Designing a minibinder against an archaeal methylated-DNA--[protein]-cysteine S-methyltransferase

Target sequence: MKSSGWKKHRLKVEKMVNDANSLFELPCGILLATASEKGLKRLIFLSPEEQTKWKRLLVFSRPTLLQKGILSSVDKWLSQFIEKKELPDVKLDLQGTDFQKDVWMALNSTIVGETISYGDLAKKAGHEGASRAVGTAMAANPVTVIVPCHRVLKSGGDLGDYSGFGGVITKQWLLKHEAIK

Starting binder, the first parent: MSYEEREQAWLRDAADIFEERYYRILDEEGEVTDEEVYQLLEDALKELAPEYGFGEAEAKIHGRLIGDSFIDFIN

This is the structural model for those sequences.
């Protein structure tokens, strides 16, 4: 009889093998992209230690044609973001609660160079008055940069926190990059 | 085919062999030890190495490095 620990390890390995993983670069850091056949599940900044680990784990990534298409769209999006060109669509497969998805979709409707307060984001997401819960949902953002949690500021313009590797420095880079035409 | 392309093909094909063997032992015995992970990776790499133009030294190095990352990931 297999223990629950066994099942957890088996599921972890299956998830790594069944999703497609790839590394991408921005001037502000290295990103891990994870795609299902439905869309992009994850886009996160990695620490140097995580980068080394994922470079080795990529040998287990066997993207299907659908997953290759999704990762190709991420590559194009990031290239056009760097070059300040029109941003193409990237199909997303966001994993989260209905509340989290409302917040992330509201973020996705903001415009490059725009900023928004936590309170205004809560209102835009259909959850007026839920500013603290919005902050938690932003910290859980699985697809950073493309779902632009870096655009959210505290009232008065204070940057607040940034959950991605690099912290406030990465957030500042993204905001500065978006502000330059 | 460039050296990098040949190396990546080798590592990916070995990962397929490793994956099949890893799951087989996991299903049959209920566990795969860290030592078994390293050995399965090294064995798969060694078996394919001549076909891709690599040797046992490279297989040992890559088996260790990939094994380290795999074990860290699953734990």
């Amino acid at each position: 009889m297999k223990s629950s620990g066994w099942k957890k390890h088996r599921l972890k390995v299956e998830k790594m093998v069944n999703d497609a993983n790839s590394l991408f670069e921005l001037p502000c850091g290295i990103l891990l992209a994870t795609a299902s056949e439905k869309g992009l599940k994850r886009l996160i900044f990695l620490s140097p230690e995580e980068q080394t680990k994922w470079k080795r784990l990529l040998v287990f990534s066997r993207p299907t044609l659908l997953q290759k298409g999704i990762l190709s769209s991420v590559d194009k999006w990031l290239s056009q973001f760097i070059e300040k060109k029109e941003l193409p669509d990237v199909k997303l497969d966001l994993q989260g609660t209905d509340f989290q998805k409302d917040v992330w979709m509201a973020l996705n409707s903001t415009i490059v160079g725009e900023t928004i307060s936590y309170g205004d984001l809560a209102k835009k997401a259909g959850h007026e008055g839920a500013s603290r819960a919005v902050g938690t949902a932003m910290a859980a953002n699985p697809v950073t940069v493309i779902v632009p949690c870096h655009r959210v500021l505290k009232s008065g313009g204070d940057l607040g926190d940034y959950s991605g590797f690099g912290g406030v420095i990465t957030k500042q880079w993204l905001l500065k990059h978006e502000a330059i035409k | 085919m460039s050296y990098e392309e040949r190396e990546q093909a080798w590592l990916r094909d070995a990962a397929d062999i490793f994956e099949e063997r890893y799951y087989r032992i996991l299903d049959e015995e209920g566990e795969v030890t860290d030592e078994e992970v390293y050995q399965l990776l090294e064995d798969a790499l060694k078996e394919l190495a001549p076909e891709y133009g690599f040797g046992e030294a490279e297989a040992k190095i890559h088996g260790r490095l990939i094994g380290d990352s795999f074990i860290d990931f699953i734990n």

All structures and binding effects described here are computed predictions, and none has been measured.

1. Q: Only variants that improve predicted binding are kept. Does replacing binder Ser69 with Ala qualify?
A: It qualifies; predicted binding rises sharply. Both side chains, on the binder's third helix, sit against target Lys53, Arg56 and Leu57. The contacts are unchanged, but a methyl group probably suits the hydrocarbon parts of these residues better than a hydroxyl does. This variant becomes the parent.

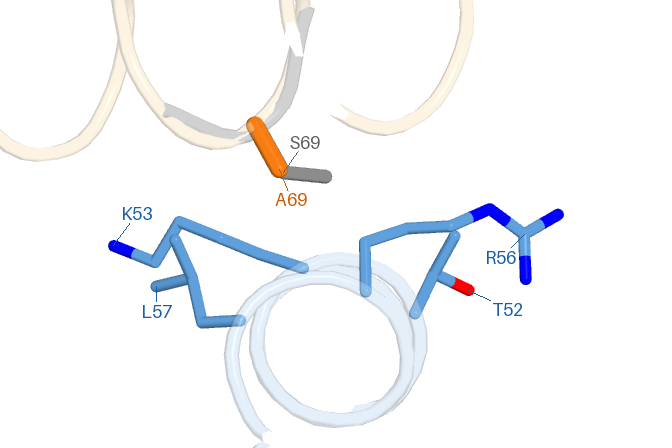
Binder Ser69 (gray) to Ala (orange), with target Lys53, Arg56 and Leu57 in blue. The close-ups each come from a single predicted structure, whose polar contacts are dashed; only those that persist from model to model count as bonds in the text.

2. Q: Is Leu26 to Lys worth making in the binder?
A: Probably not; binding is predicted to fall steeply. Leu26, on the first helix, rests on target Trp6 and Arg10, whereas lysine only grazes target His9. Binder Tyr23 also loses its hold on target Glu14. A positive charge beside the target's Arg10 is a plausible cause.

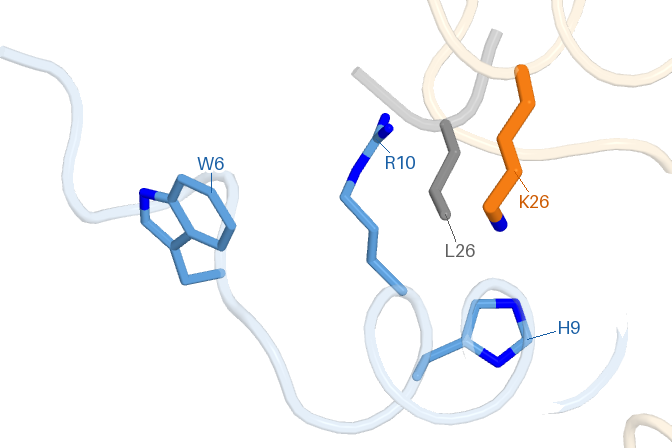
Binder Leu26 to Lys, with target Trp6, His9 and Arg10.

3. Q: True or false: relative to the parent, Leu65 to Glu with Ile74 to Gln would favor binding.
A: False; the pair is predicted to disfavor it. On the third helix, Glu65 still meets target Arg56, while Gln74 trades packing against target His9 for hydrogen bonding to His9 and nearby Lys12. Losing nonpolar contact may be the cost, but neither replacement is tested alone.

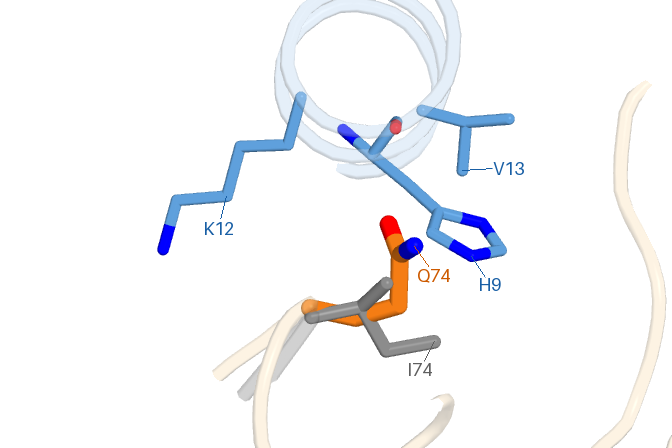
Binder Ile74 to Gln, with target His9, Lys12 and Val13.

4. Q: Where does the variant with Glu31 to Gln and Leu65 to Tyr land relative to the parent?
A: On par in predicted binding, so the parent stays. Binder loop residue 31 goes from no lasting contact to brushing target Trp6. Tyr65 lies against target Arg56 as leucine does, and its ring finds no new partner.

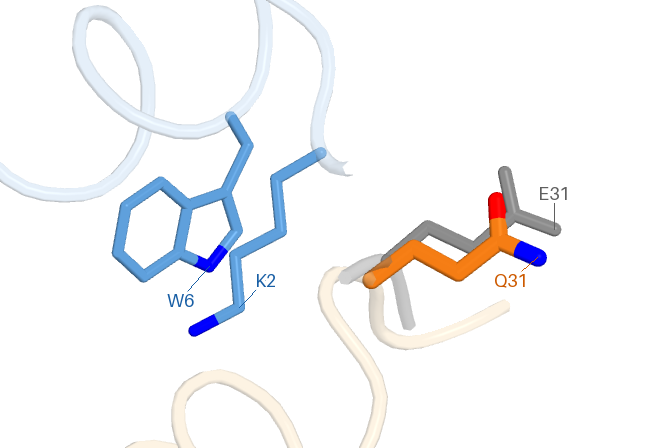
Binder Glu31 to Gln, with target Lys2 and Trp6.

5. Q: Does binder Ala69 to Met qualify as an improvement?
A: It doesn't; predicted binding drops sharply. Alanine fits against target Lys53, Arg56 and Leu57, but the methionine variant cannot be placed reliably. Crowding by the longer side chain is a reasonable guess, with no contacts to confirm it.

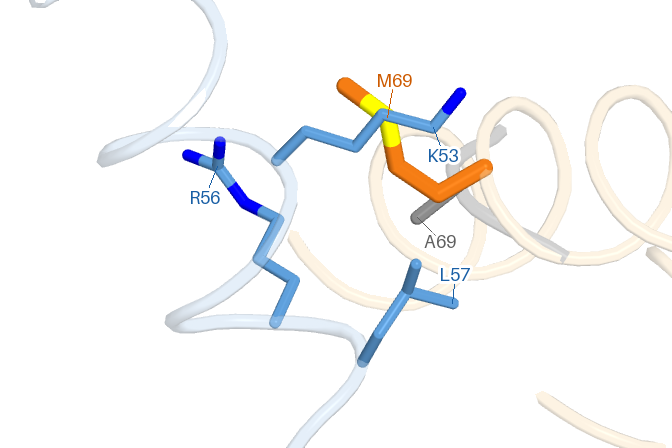
Binder Ala69 to Met, with target Lys53, Arg56 and Leu57.

6. Q: Consider Ala69 to Gly with Asn75 to Tyr for the binder. Is it worth it?
A: Probably not; a large loss of binding is predicted. Gly69 hardly reaches target Lys53, Arg56 and Leu57. The binder's terminal Tyr75 settles on target His9, while its Ile74 loses a backbone hydrogen bond to that histidine. Glycine removes packing and tends to loosen helices, making it the likelier culprit.

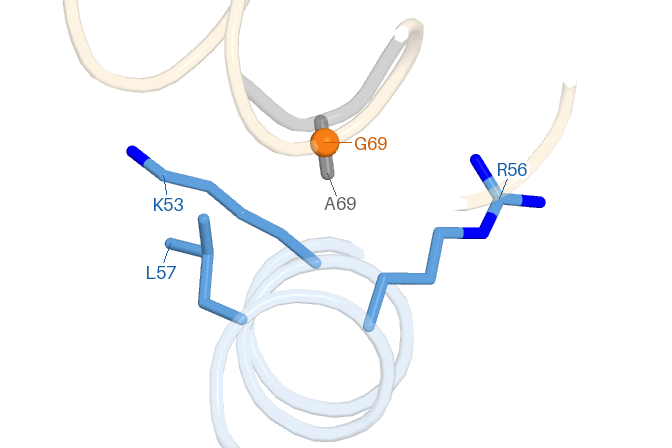
Binder Ala69 to Gly, with target Lys53, Arg56 and Leu57.

7. Q: True or false: Phe18 to Met with Glu31 to Gln would strengthen the parent's binding.
A: False; weaker binding is predicted. Met18, on the first helix, keeps the contact with target Phe60, and Gln31 brushes target Trp6. Gln31 also appears in the neutral pair of round 4, so suspicion falls on the loss of ring-to-ring packing.

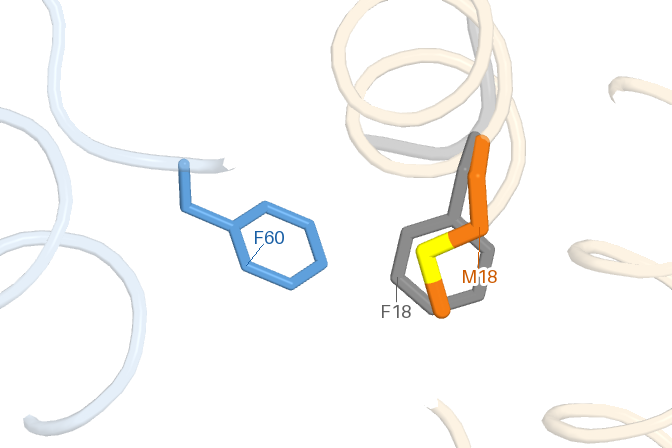
Binder Phe18 to Met, with target Phe60.

8. Q: Where does Tyr22 to Trp with Ala49 to Gln land relative to the parent?
A: Above it in predicted binding. On the first helix, Tyr22 meets only target Val13, while the broader tryptophan also covers target His9 and Arg10. Binder Phe70 loses touch with target Met16. Residue 49, on the second helix, makes no lasting contact in either form, so Trp22 probably supplies the gain. Both replacements enter the parent.

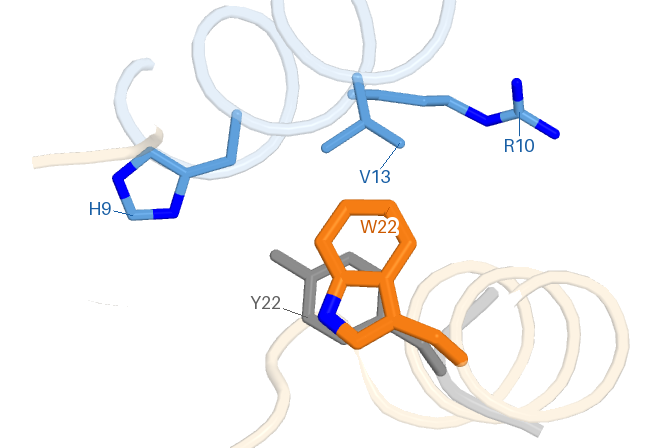
Binder Tyr22 to Trp, with target His9, Arg10 and Val13.

9. Q: If only gains count, does binder Arg12 to Lys with Phe73 to Trp qualify?
A: It doesn't; predicted binding goes down. The new lysine, on the first helix, keeps contact with target Val59 and Arg62. On the third helix, Trp73 retains target Lys12, Met16 and Leu57 but loses Trp54, and binder Ala69 and Ile74 also give up contacts. The larger ring may unseat this end of the helix.

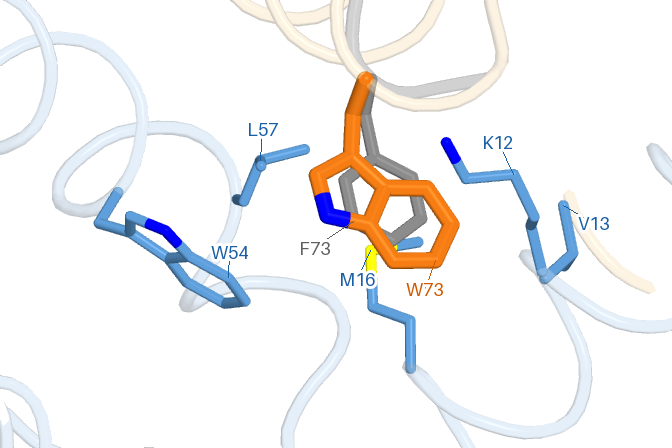
Binder Phe73 to Trp, with target Lys12, Met16, Trp54 and Leu57.

10. Q: Is Leu26 to Glu with Leu65 to Val worth making in the binder?
A: Not for binding; little change is expected. Glu26 gives up target Trp6 but forms a salt bridge with target Arg10, which may compensate. Val65 still meets target Arg56. Set beside round 2, this suggests that position 26 tolerates negative charge much better than positive.

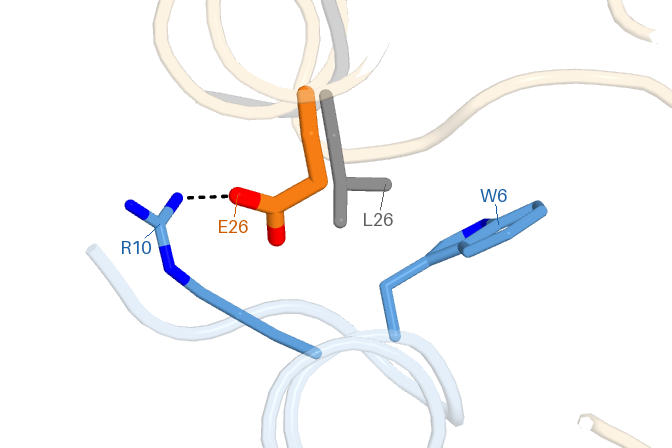
Binder Leu26 to Glu, with target Trp6 and Arg10.

11. Q: True or false: relative to the parent, Glu19 to Met with Leu65 to Phe would favor binding.
A: False; predicted binding is essentially unaffected. Residue 19, on the first helix, shifts from target Val17 to target Val13 and Phe60, apparently an even trade. Phe65 stays on target Arg56.

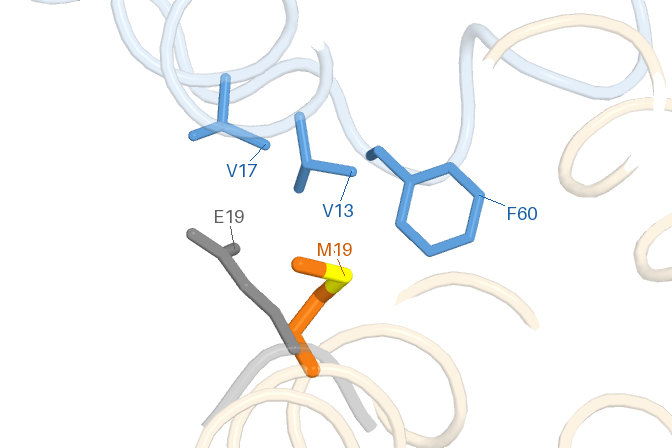
Binder Glu19 to Met, with target Val13, Val17 and Phe60.

12. Q: Where does Asp13 to Leu with Ile74 to Val stand against the parent?
A: About level in predicted binding. Leu13, on the first helix, forfeits a salt bridge with target Arg62. Val74 still leans on target His9, though without the backbone hydrogen bond. Neither polar link seems essential.

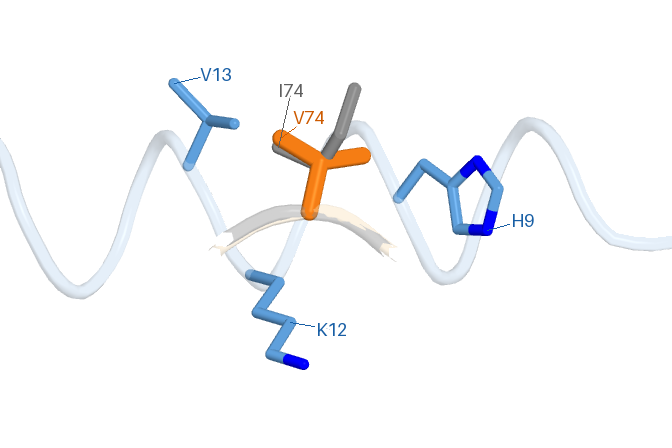
Binder Ile74 to Val, with target His9, Lys12 and Val13.

13. Q: Does binder Phe18 to Tyr with Ala69 to Ile qualify as a gain?
A: It doesn't; predicted binding falls far below the parent's. There, Phe18 meets target Phe60 and Ala69 meets target Lys53, Arg56 and Leu57, but the variant yields no trustworthy arrangement to compare. The echo of round 5 points to excess bulk at 69, though Tyr18 may contribute.

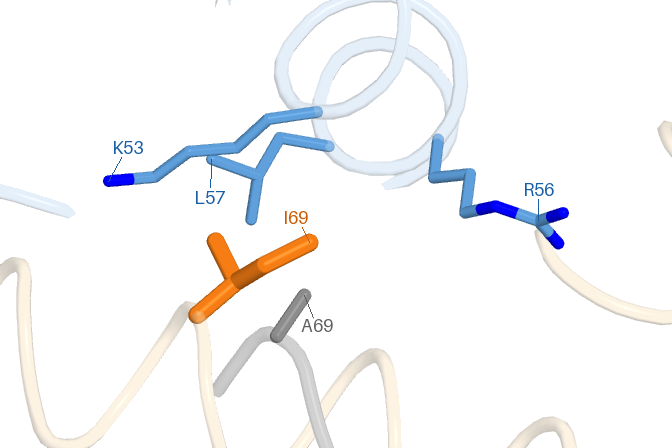
Binder Ala69 to Ile, with target Lys53, Arg56 and Leu57.

14. Q: Would Phe73 to Ser with Ile74 to Thr be worthwhile for the binder?
A: Probably not; binding is predicted to weaken greatly. Phe73 nestles among target Lys12, Met16, Trp54 and Leu57, a patch that serine only skims. Thr74 keeps the backbone hydrogen bond to target His9 and moves its packing to target Val13. Vacating the largely hydrophobic patch probably does most of the harm.

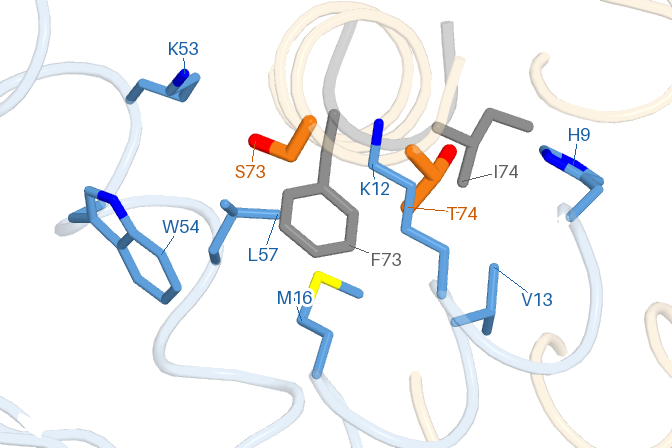
Binder Phe73 to Ser and Ile74 to Thr, with target His9, Lys12, Met16, Trp54 and Leu57.

15. Q: True or false: Asp27 to Gln with Leu65 to Asn would improve on the parent's binding.
A: False; predicted binding stays about the same. Gln27, on the first helix, drops the salt bridge with target Arg10, and Asn65 remains against target Arg56. The bridge may add little, as is common where water competes for the charges.

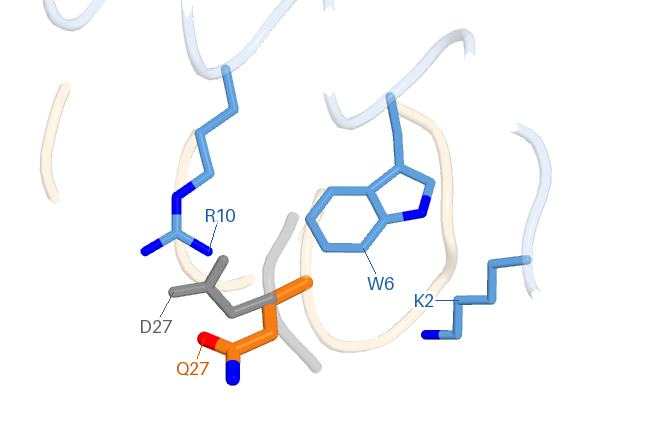
Binder Asp27 to Gln, with target Lys2, Trp6 and Arg10.

16. Q: Where does Tyr23 to Phe with Tyr38 to Arg land relative to the parent?
A: Above it in predicted binding. Phe23, on the first helix, loses tyrosine's hydrogen bond to the backbone of target Glu14, but keeps packing against target Arg10, Val13 and Glu14 and adds Val17. Binder Phe70 regains target Met16. Residue 38, on the second helix, has no lasting target contact either way, so a better nonpolar fit at 23 is the likelier cause. Both replacements enter the parent.

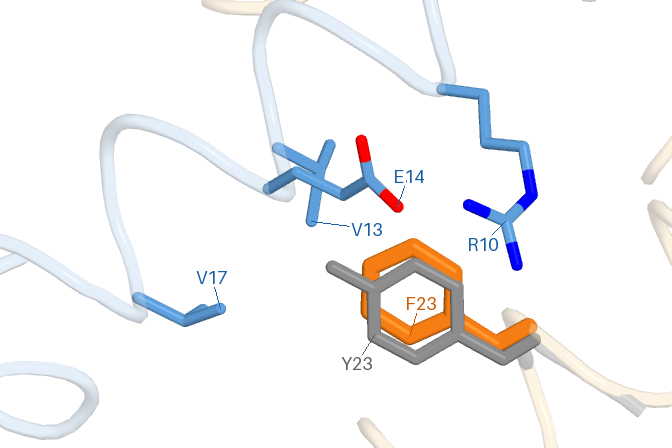
Binder Tyr23 to Phe, with target Arg10, Val13, Glu14 and Val17.

17. Q: Does binder Glu19 to Tyr with Glu31 to Asp qualify as an improvement?
A: It doesn't; predicted binding goes down steeply. Tyr19 spreads over target Val13, Val17 and Phe60 but loses a salt bridge with target Arg62. Asp31 newly engages target Gly5, Trp6 and Lys7. Meanwhile binder Ala69, Phe73 and Ile74 each lose an interaction, so the new contacts may come at the third helix's expense.

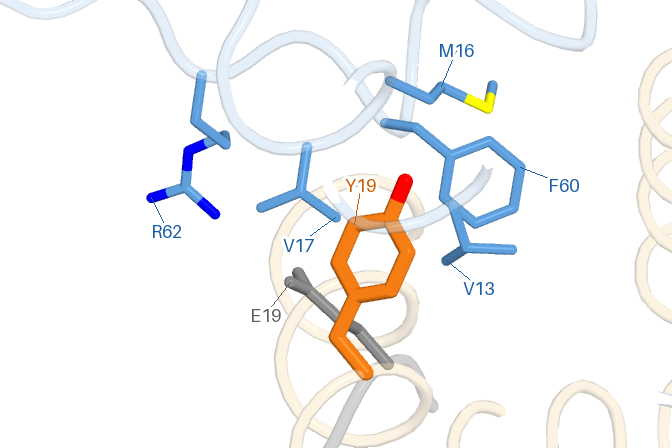
Binder Glu19 to Tyr, with target Val13, Val17, Phe60 and Arg62.

The best design comes from round 16 and is predicted to bind far better than the start. It carries Ser69 to Ala, Tyr22 to Trp, Ala49 to Gln, Tyr23 to Phe and Tyr38 to Arg.

Final binder: MSYEEREQAWLRDAADIFEERWFRILDEEGEVTDEEVRQLLEDALKELQPEYGFGEAEAKIHGRLIGDAFIDFIN

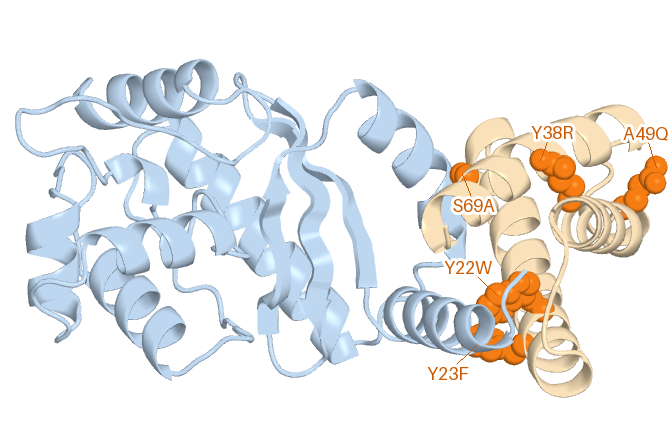
The final complex, with the target pale blue, the binder pale orange and side chains that differ from the start as orange spheres.

The predictions favor a binder whose first and third helices present a closely fitted nonpolar face. On the third, they favor alanine at 69 against target Lys53, Arg56 and Leu57, phenylalanine at 73 against target Met16 and Trp54, and isoleucine or valine at 74. On the first, they favor aromatic rings: Phe18 against target Phe60, with Trp22 and Phe23 around target Arg10 and Val13. Except for Ala69, these preferences are inferred from paired replacements. Binder Ala15, Ile66 and Phe70 also line the interface but are untested.

Binder position 65 accepts varied side chains, and the salt bridges from 13 and 27 appear dispensable. The predictions argue against bulk or glycine at 69, lysine at 26, serine or tryptophan at 73, and the combination of Tyr19 with Asp31.